User: How does this 92-residue minibinder sit on its target, a HIT family Ap4A hydrolase-like protein from Candidatus Magasanikbacteria?

Target: MECFVCDRIQQIKEGFNPYFVKEYETGYAVIADFQYYRGTTIFLCKEDKEELFQLEPSFKKKFLEEMSIVAEGVFKAFHPKKLNYELLGNSEAHMHWWLIPRYEDDEEPKLPVWYGNPKERFNEQEKPSETTLAELTATLKETLDELFY

Starting binder: MEAVRKSIEILPTIAATVLKTADPEEEAMMREIDDLFREQYGAALEYFKKEYHEGVSPESPELRALVARMKELHGQISARADALFARHAARQ

Predicted starting complex, target first:
């Protein structure tokens, strides 16, 4: 019954989600809870669907387009060498894209995100301070607003 | 949840202010604000869990206490932010 994505969306609607960046027609851009890769952003799907092919065709096209717009904003805001795009959903099936900046000074910059120990990425020490989070959200928001489509 | 939203709206200005300076006192003031917000956000998450998932009434003493705490923490965050901004302005 509990959907983490649904909860995050509801918290955005109630106005108290400090990770919230920007609302799009098909989804919400939020800064990820853990910032092991600085600027990691999630694009939450407004429809509680588990697979892309379950979306209405026009909504699906817009969802993919808006994910790409958010990805461009992440790239411009945080200046990575590369983005990694993930739509996995094994733990939380409600669709959400991970947009992960990869930097030359990463420990293993040529390897996939999940190569290392998940405990290093999902560690409490990788959660940003509240003011750092506010900086990340503001930076991405300003960047996305300039990409106005 | 209005108190939490108001606190969230202050944080970008605080971050921008402190990042412009290498002042240890302003950094310490910012860390105190971080701690207050973390507590406030924790209260908001608890409220959400109890009301949204467990069906506890917003009128219950338990949820009213969480609202009161979130409002008090906003007052403390706002006051400390004002002090930080005043210190920063005096140093310019």
């Amino acid at each position: 019954m509990e959907c983490f994505v649904c909860d995050r969306i509801q918290q955005i609607k109630e106005g108290f989600n400090p990770y919230f960046v920007k609302e799009y027609e098909t989804g919400y851009a939020v800064i990820a809870d853990f910032q092991y890769y600085r600027g990691t952003t999630i694009f939450l799907c407004k429809e509680d669907k588990e697979e892309l092919f379950q979306l209405e065709p026009s909504f699906k096209k817009k969802f993919l387009e808006e994910m790409s717009i958010v990805a461009e904003g992440v790239f411009k805001a945080f200046h990575p060498k590369k983005l990694n795009y993930e739509l996995l959903g094994n733990s939380e099936a409600h669709m959400h894209w991970w947009l992960i900046p990869r930097y030359e000074d990463d420990e293993e910059p040529k390897l996939p995100v999940w190569y290392g120990n998940p405990k290093e990425r999902f560690n409490e020490q990788e959660k940003p301070s509240e003011t750092t989070l506010a900086e990340l959200t503001a930076t991405l928001k300003e960047t996305l607003d300039e990409l106005f489509y | 949840m209005e108190a939490v939203r108001k606190s969230i709206e202050i944080l970008p200005t605080i971050a921008a202010t402190v990042l412009k300076t290498a002042d240890p006192e302003e950094e310490a003031m910012m860390r105190e604000i971080d701690d207050l917000f973390r507590e406030q956000y924790g209260a908001a998450l608890e409220y959400f869990k109890k009301e949204y998932h467990e069906g506890v009434s917003p009128e219950s003493p338990e949820l009213r206490a969480l609202v009161a705490r979130m409002k008090e923490l906003h007052g403390q965050i706002s006051a400390r932010a004002d002090a930080l901004f005043a210190r920063h302005a005096a140093r310019q």

Advisor: Its first two helices span two target patches. Binder Met1, Val4, Ile8, Tyr41, Ala44 and Phe48 surround target Phe16, while binder Leu11, Asp34, Phe37 and Arg38 meet target Glu130 or Thr131. All structures and binding changes here are computed, with no measurement to confirm them.

User: With the binder edit alanine 86 to arginine, is binding tightened or loosened?

Advisor: Greatly loosened, by prediction. Ala86, in helix 3, has no steady target contact, yet the variant finds no reliable placement. The contacts don't explain why.

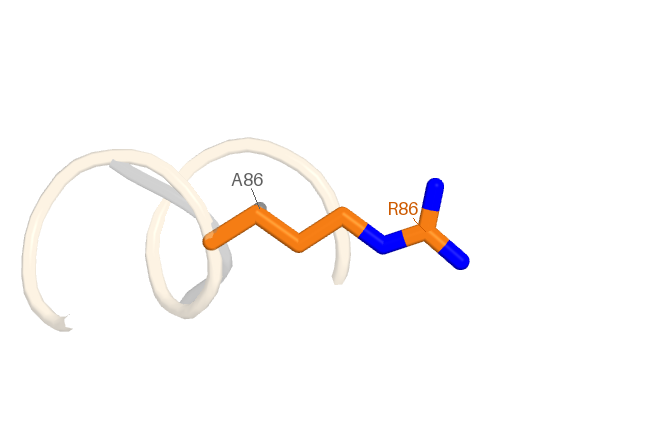
Alanine 86 to arginine, overlaid on the earlier pose, with old side chain gray, new orange and no target residue (otherwise blue) near enough to draw. Only one of the repeated predictions is pictured each time, with dashes for its possible hydrogen bonds; the text goes by what most predictions agree on, which may be fewer bonds.

User: What does leucine 45 to isoleucine do?

Advisor: It weakens predicted binding. Both side chains only graze target Gln11 and Phe16. Isoleucine branches close to the backbone, which may suit helix 2 less well.

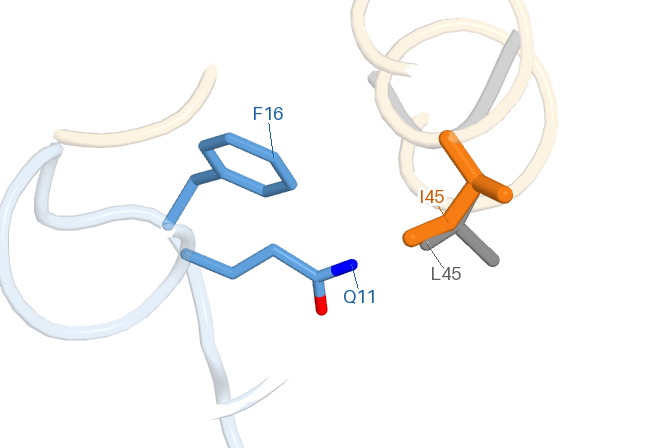
Leucine 45 to isoleucine, beside target Gln11 and Phe16.

User: Is a design with tyrosine 41 to arginine and tyrosine 47 to leucine worth synthesizing?

Advisor: No, it is predicted to bind far worse, with no dependable pose. Binder Tyr41 lies against target Phe16, Pro18 and Tyr19, while binder Tyr47 has no steady contact. A charge probably suits those rings poorly, though neither edit is tested alone.

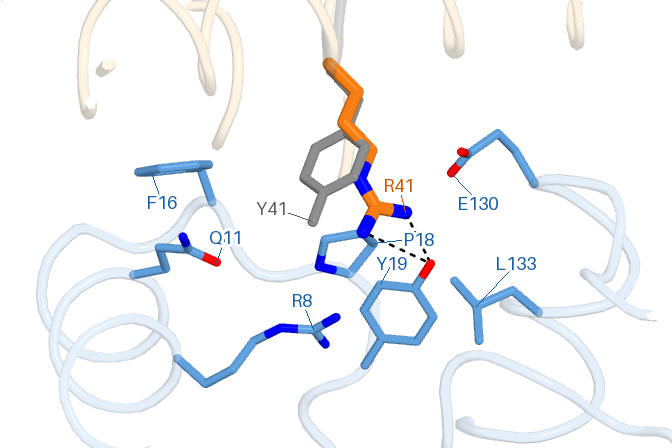
Tyrosine 41 to arginine, near target Phe16, Pro18 and Tyr19.

User: Do isoleucine 8 to methionine and glycine 42 to serine improve on the start?

Advisor: Yes, a predicted improvement, so this becomes the working design. Binder Met8 keeps isoleucine's contacts with target Phe16 and Pro18, and Ser42, like glycine, makes no steady ones. Binder Arg5 gains target Gly15, while binder Ala15 and Met30 lose target Thr131. Flexible methionine may fit better, or serine may steady helix 2.

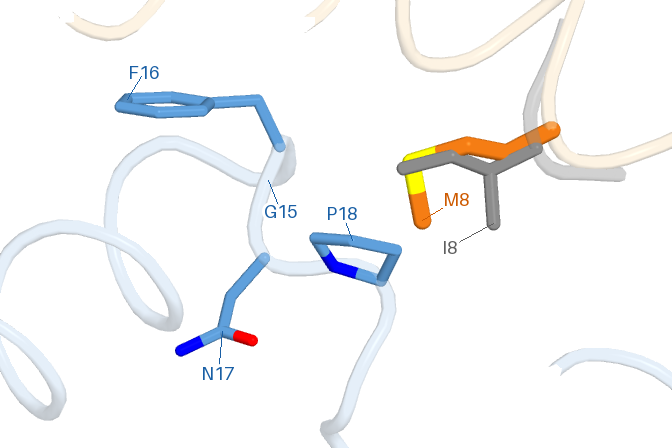
Isoleucine 8 to methionine, beside target Phe16 and Pro18.

User: Is binding impaired by phenylalanine 37 to asparagine?

Advisor: Yes, severely, in the prediction. Either residue touches target Glu130 from helix 2, but small, polar asparagine presumably cannot replace the ring's broad nonpolar surface.

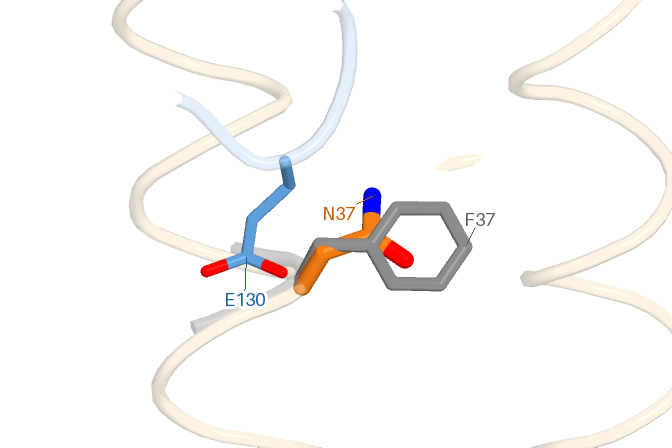
Phenylalanine 37 to asparagine, beside target Glu130.

User: Aspartate 34 to isoleucine with phenylalanine 48 to isoleucine: help, hindrance or neither?

Advisor: A large predicted hindrance, leaving the placement uncertain. Binder Asp34 hydrogen-bonds to target Thr131, which isoleucine's side chain cannot do. Binder Phe48 spans target Asp7, Gln10, Gln11, Glu14 and Phe16. Either replacement could be responsible.

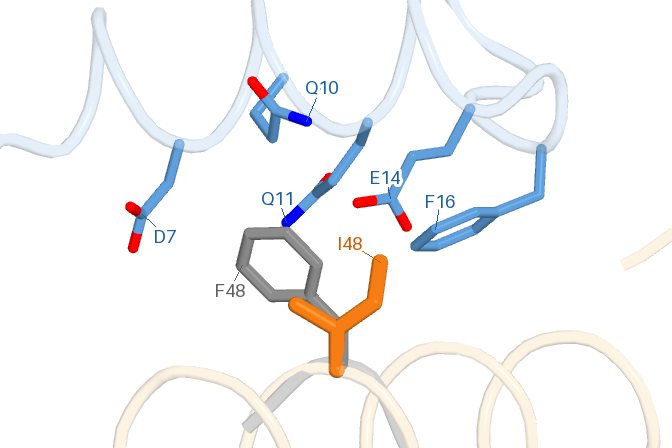
Phenylalanine 48 to isoleucine, overlaid on the earlier pose near target Asp7, Gln10, Gln11, Glu14 and Phe16.

User: Do arginine 5 to lysine and tyrosine 41 to lysine tighten or loosen binding?

Advisor: They loosen it sharply, by prediction, and no convincing pose emerges. Binder Arg5 touches only target Gly15, and lysine keeps its charge, so I suspect the loss of binder Tyr41's ring more.

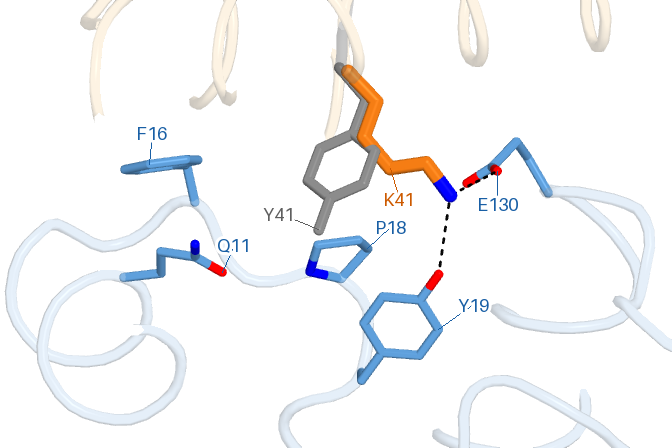
Tyrosine 41 to lysine, near target Phe16, Pro18 and Tyr19.

User: What does methionine 1 to tyrosine do?

Advisor: It weakens computed binding. At the binder's tip, tyrosine keeps target Phe16 and adds target Glu14, but binder Phe48 loses Glu14. The new ring may compete for that space.

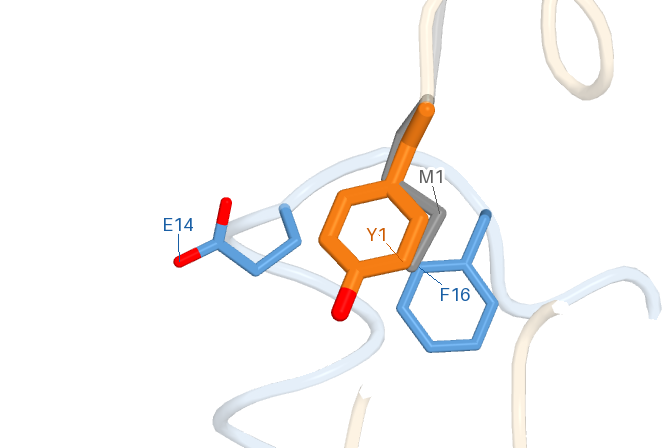
Methionine 1 to tyrosine, beside target Glu14 and Phe16.

User: Is leucine 11 to tyrosine with tyrosine 41 to glutamate worth making?

Advisor: No, expect much weaker binding; the model cannot place it reliably. Binder Leu11 rests on target Glu130, where tyrosine might crowd. Glutamate at binder position 41 again offers charge to a largely nonpolar patch, although its share of the damage is unknown.

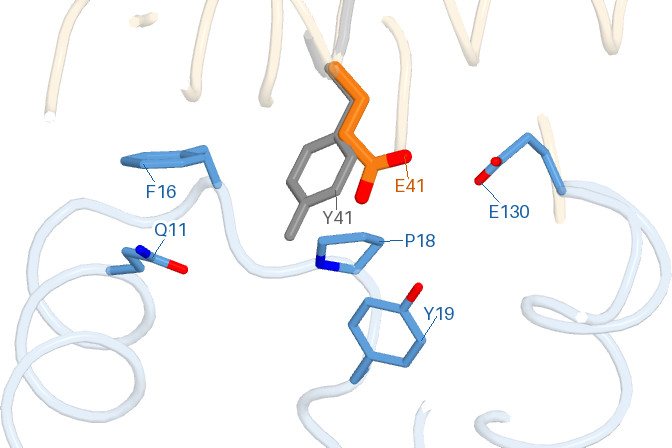
Tyrosine 41 to glutamate, overlaid on the earlier pose near target Phe16, Pro18 and Tyr19.

User: Do lysine 49 to arginine and tyrosine 52 to arginine improve on the working design?

Advisor: Yes, predicted binding improves, and both carry forward. Binder Arg52 keeps tyrosine's contact with target Gln10 and adds a salt bridge to target Asp7. Position 49 still has no steady contact, and binder Pro12 eases off target Ala134. The charge pairing is the likeliest cause, though it isn't isolated.

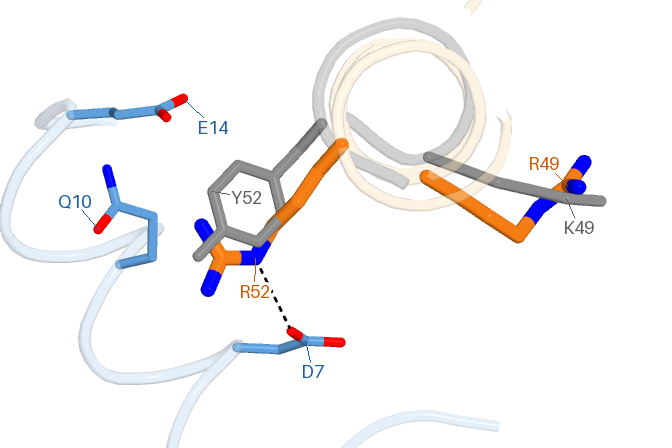
Tyrosine 52 to arginine and lysine 49 to arginine, with target Asp7, Gln10 and Glu14.

User: Is binding impaired by tyrosine 41 to phenylalanine with leucine 45 to arginine?

Advisor: Yes, heavily, as modelled. Binder Phe41 keeps target Pro18 and gains Glu130 but loses Phe16 and Tyr19. Binder Arg45 gives up leucine's light contacts, and helix 1's contacts shift. Tyrosine's hydroxyl may matter, or the arginine may be disruptive.

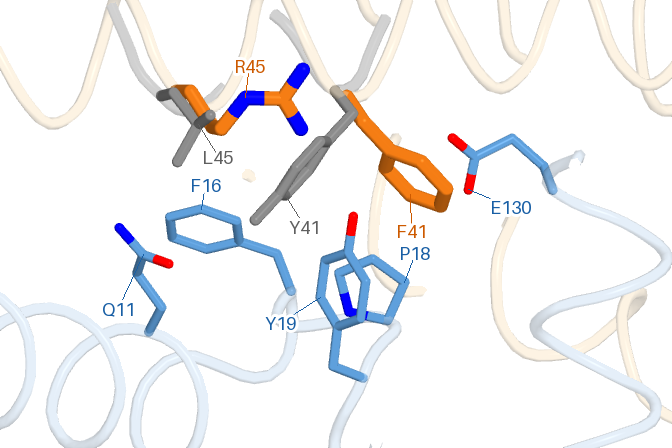
Tyrosine 41 to phenylalanine and leucine 45 to arginine, near target Phe16, Pro18, Tyr19 and Glu130.

User: What is your verdict on leucine 11 to phenylalanine with phenylalanine 48 to valine?

Advisor: A major predicted hindrance, with no trustworthy pose. Valine is probably too short to cover binder Phe48's patch, and a ring at position 11 may crowd target Glu130.

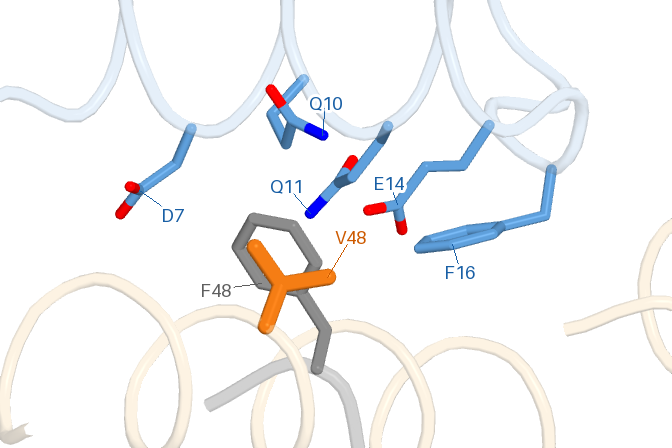
Phenylalanine 48 to valine, near target Asp7, Gln10, Gln11, Glu14 and Phe16.

User: With proline 12 to alanine, is binding tightened or loosened?

Advisor: Tightened, by prediction, and the edit joins the working design. Both residues just brush target Ala134, but binder Ala15 now rests against it. Alanine restores the backbone hydrogen-bond donor that proline lacks, which may let helix 1 settle better.

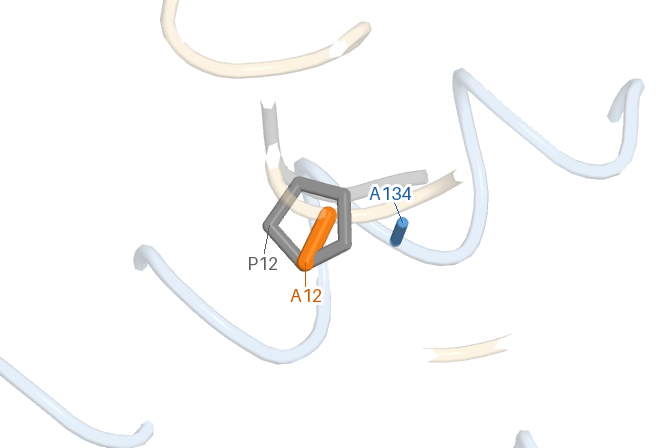
Proline 12 to alanine, beside target Ala134.

User: What do arginine 5 to isoleucine and phenylalanine 48 to leucine do?

Advisor: They weaken predicted binding. Binder Ile5 sits closer against target Gly15, but binder Leu48 retains only target Gln10 and Phe16. Binder Tyr41 and Leu45 pick up target Gln11, yet Arg52's salt bridge disappears. The ring may help position the end of helix 2.

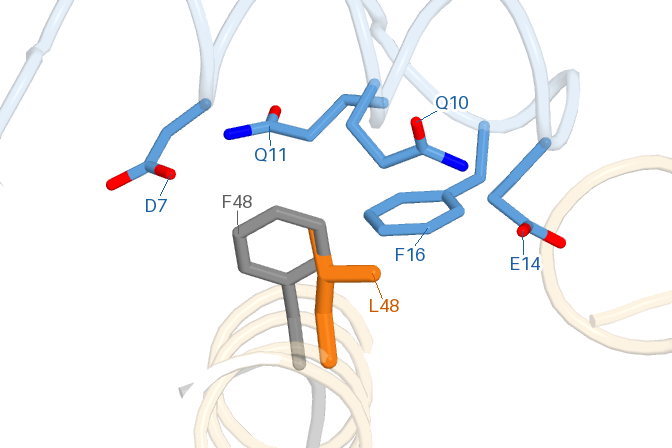
Phenylalanine 48 to leucine, near target Asp7, Gln10, Gln11, Glu14 and Phe16.

User: Is methionine 1 to valine with phenylalanine 48 to histidine worth synthesizing?

Advisor: No, predicted binding is far worse. Binder Val1 still meets target Phe16, but binder His48 loses target Gln10 and Glu14, while binder Tyr41 gains a hydrogen bond to target Gln11. A smaller, polar ring may cover this patch poorly, though valine could contribute.

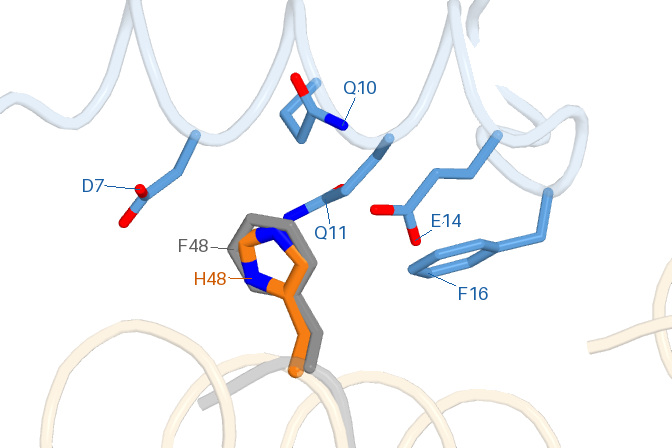
Phenylalanine 48 to histidine, near target Asp7, Gln10, Gln11, Glu14 and Phe16.

User: Do alanine 12 to leucine and aspartate 34 to tryptophan improve on the working design?

Advisor: No, they are a big predicted step backward. Binder Leu12 only skims target Ala134 and Thr137. Binder Trp34 hydrogen-bonds to target Thr131 but loses aspartate's bonds to the backbone of Glu130 and Thr131. Binder Leu11, Ile14 and Ala15 also lose contacts, suggesting the added bulk displaces helix 1.

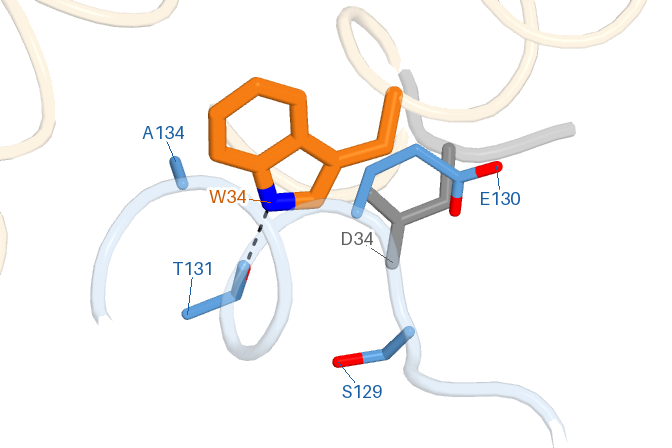
Aspartate 34 to tryptophan, near target Ser129, Glu130 and Thr131.

User: Is binding impaired by alanine 44 to proline with phenylalanine 48 to methionine?

Advisor: Yes, strongly, in the prediction. Binder Pro44 still touches target Phe16 but may distort helix 2. Binder Met48 loses target Glu14 and Phe16, and binder Arg52 and His53 both lose interactions with target Asp7. New contacts with target Gln11 apparently don't compensate.

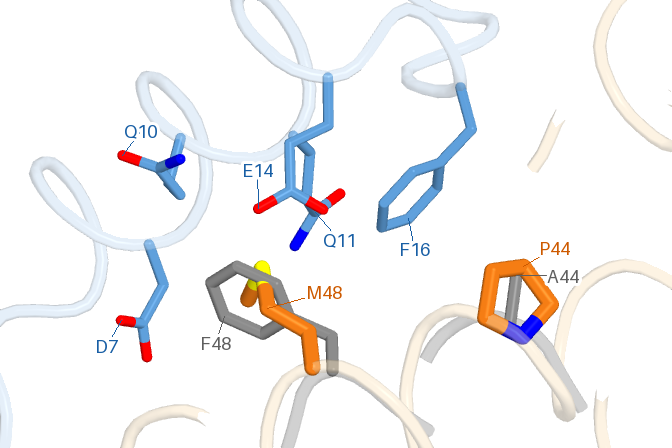
Phenylalanine 48 to methionine and alanine 44 to proline, near target Asp7, Gln11, Glu14 and Phe16.

User: Lysine 71 to alanine with glycine 75 to arginine: help, hindrance or neither?

Advisor: Neither, really; predicted binding is about the same, so the working design stays. Both positions lie in helix 3, without steady target contact before or after.

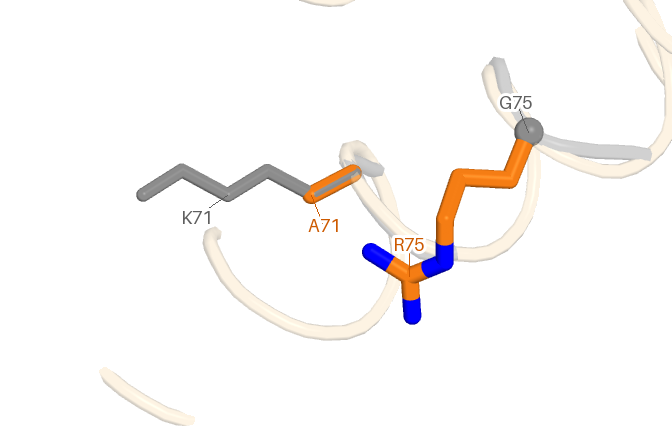
Lysine 71 to alanine and glycine 75 to arginine, with no target residue near enough to draw.

User: Which design is best overall, and what does this target want?

Advisor: The best carries Met8, Ala12, Ser42, Arg49 and Arg52. It is predicted to bind far better than the start, with a confidently modelled interface.

Final binder: MEAVRKSMEILATIAATVLKTADPEEEAMMREIDDLFREQYSAALEYFRKERHEGVSPESPELRALVARMKELHGQISARADALFARHAARQ

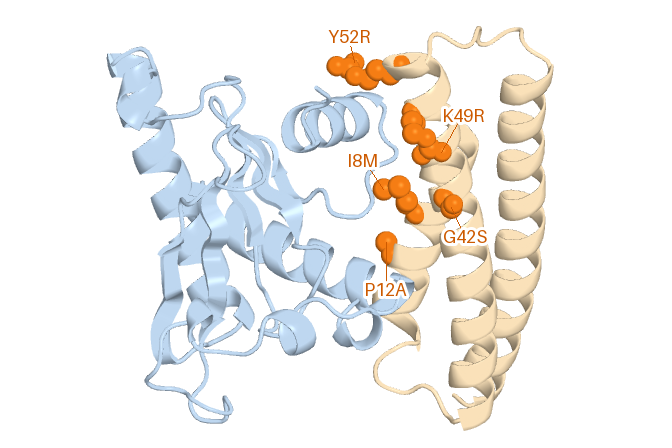
The final complex, target pale blue and binder pale orange, with side chains changed from the start as orange spheres.

The predictions favor nonpolar cover for target Phe16 and Pro18, from binder Met1, Val4, Met8, Ala44 and the rings of Tyr41 and Phe48. Every design replacing either ring fares worse, though always alongside another edit. Target Asp7 appears to suit a positive partner in binder Arg52, with a hydrogen bond from binder His53.

Around target Glu130, they favor binder Asp34 as a compact acceptor for backbone hydrogen bonds, Arg38 for a salt bridge, and Leu11 and Phe37 for nonpolar packing. Near target Ala134, they prefer alanine to proline at binder position 12.

They argue against charge at binder position 41, smaller side chains at 37 or 48, isoleucine at 45, and extra bulk at 1, 11 or 34. Even away from the interface, arginine at binder position 86 is predicted to be costly.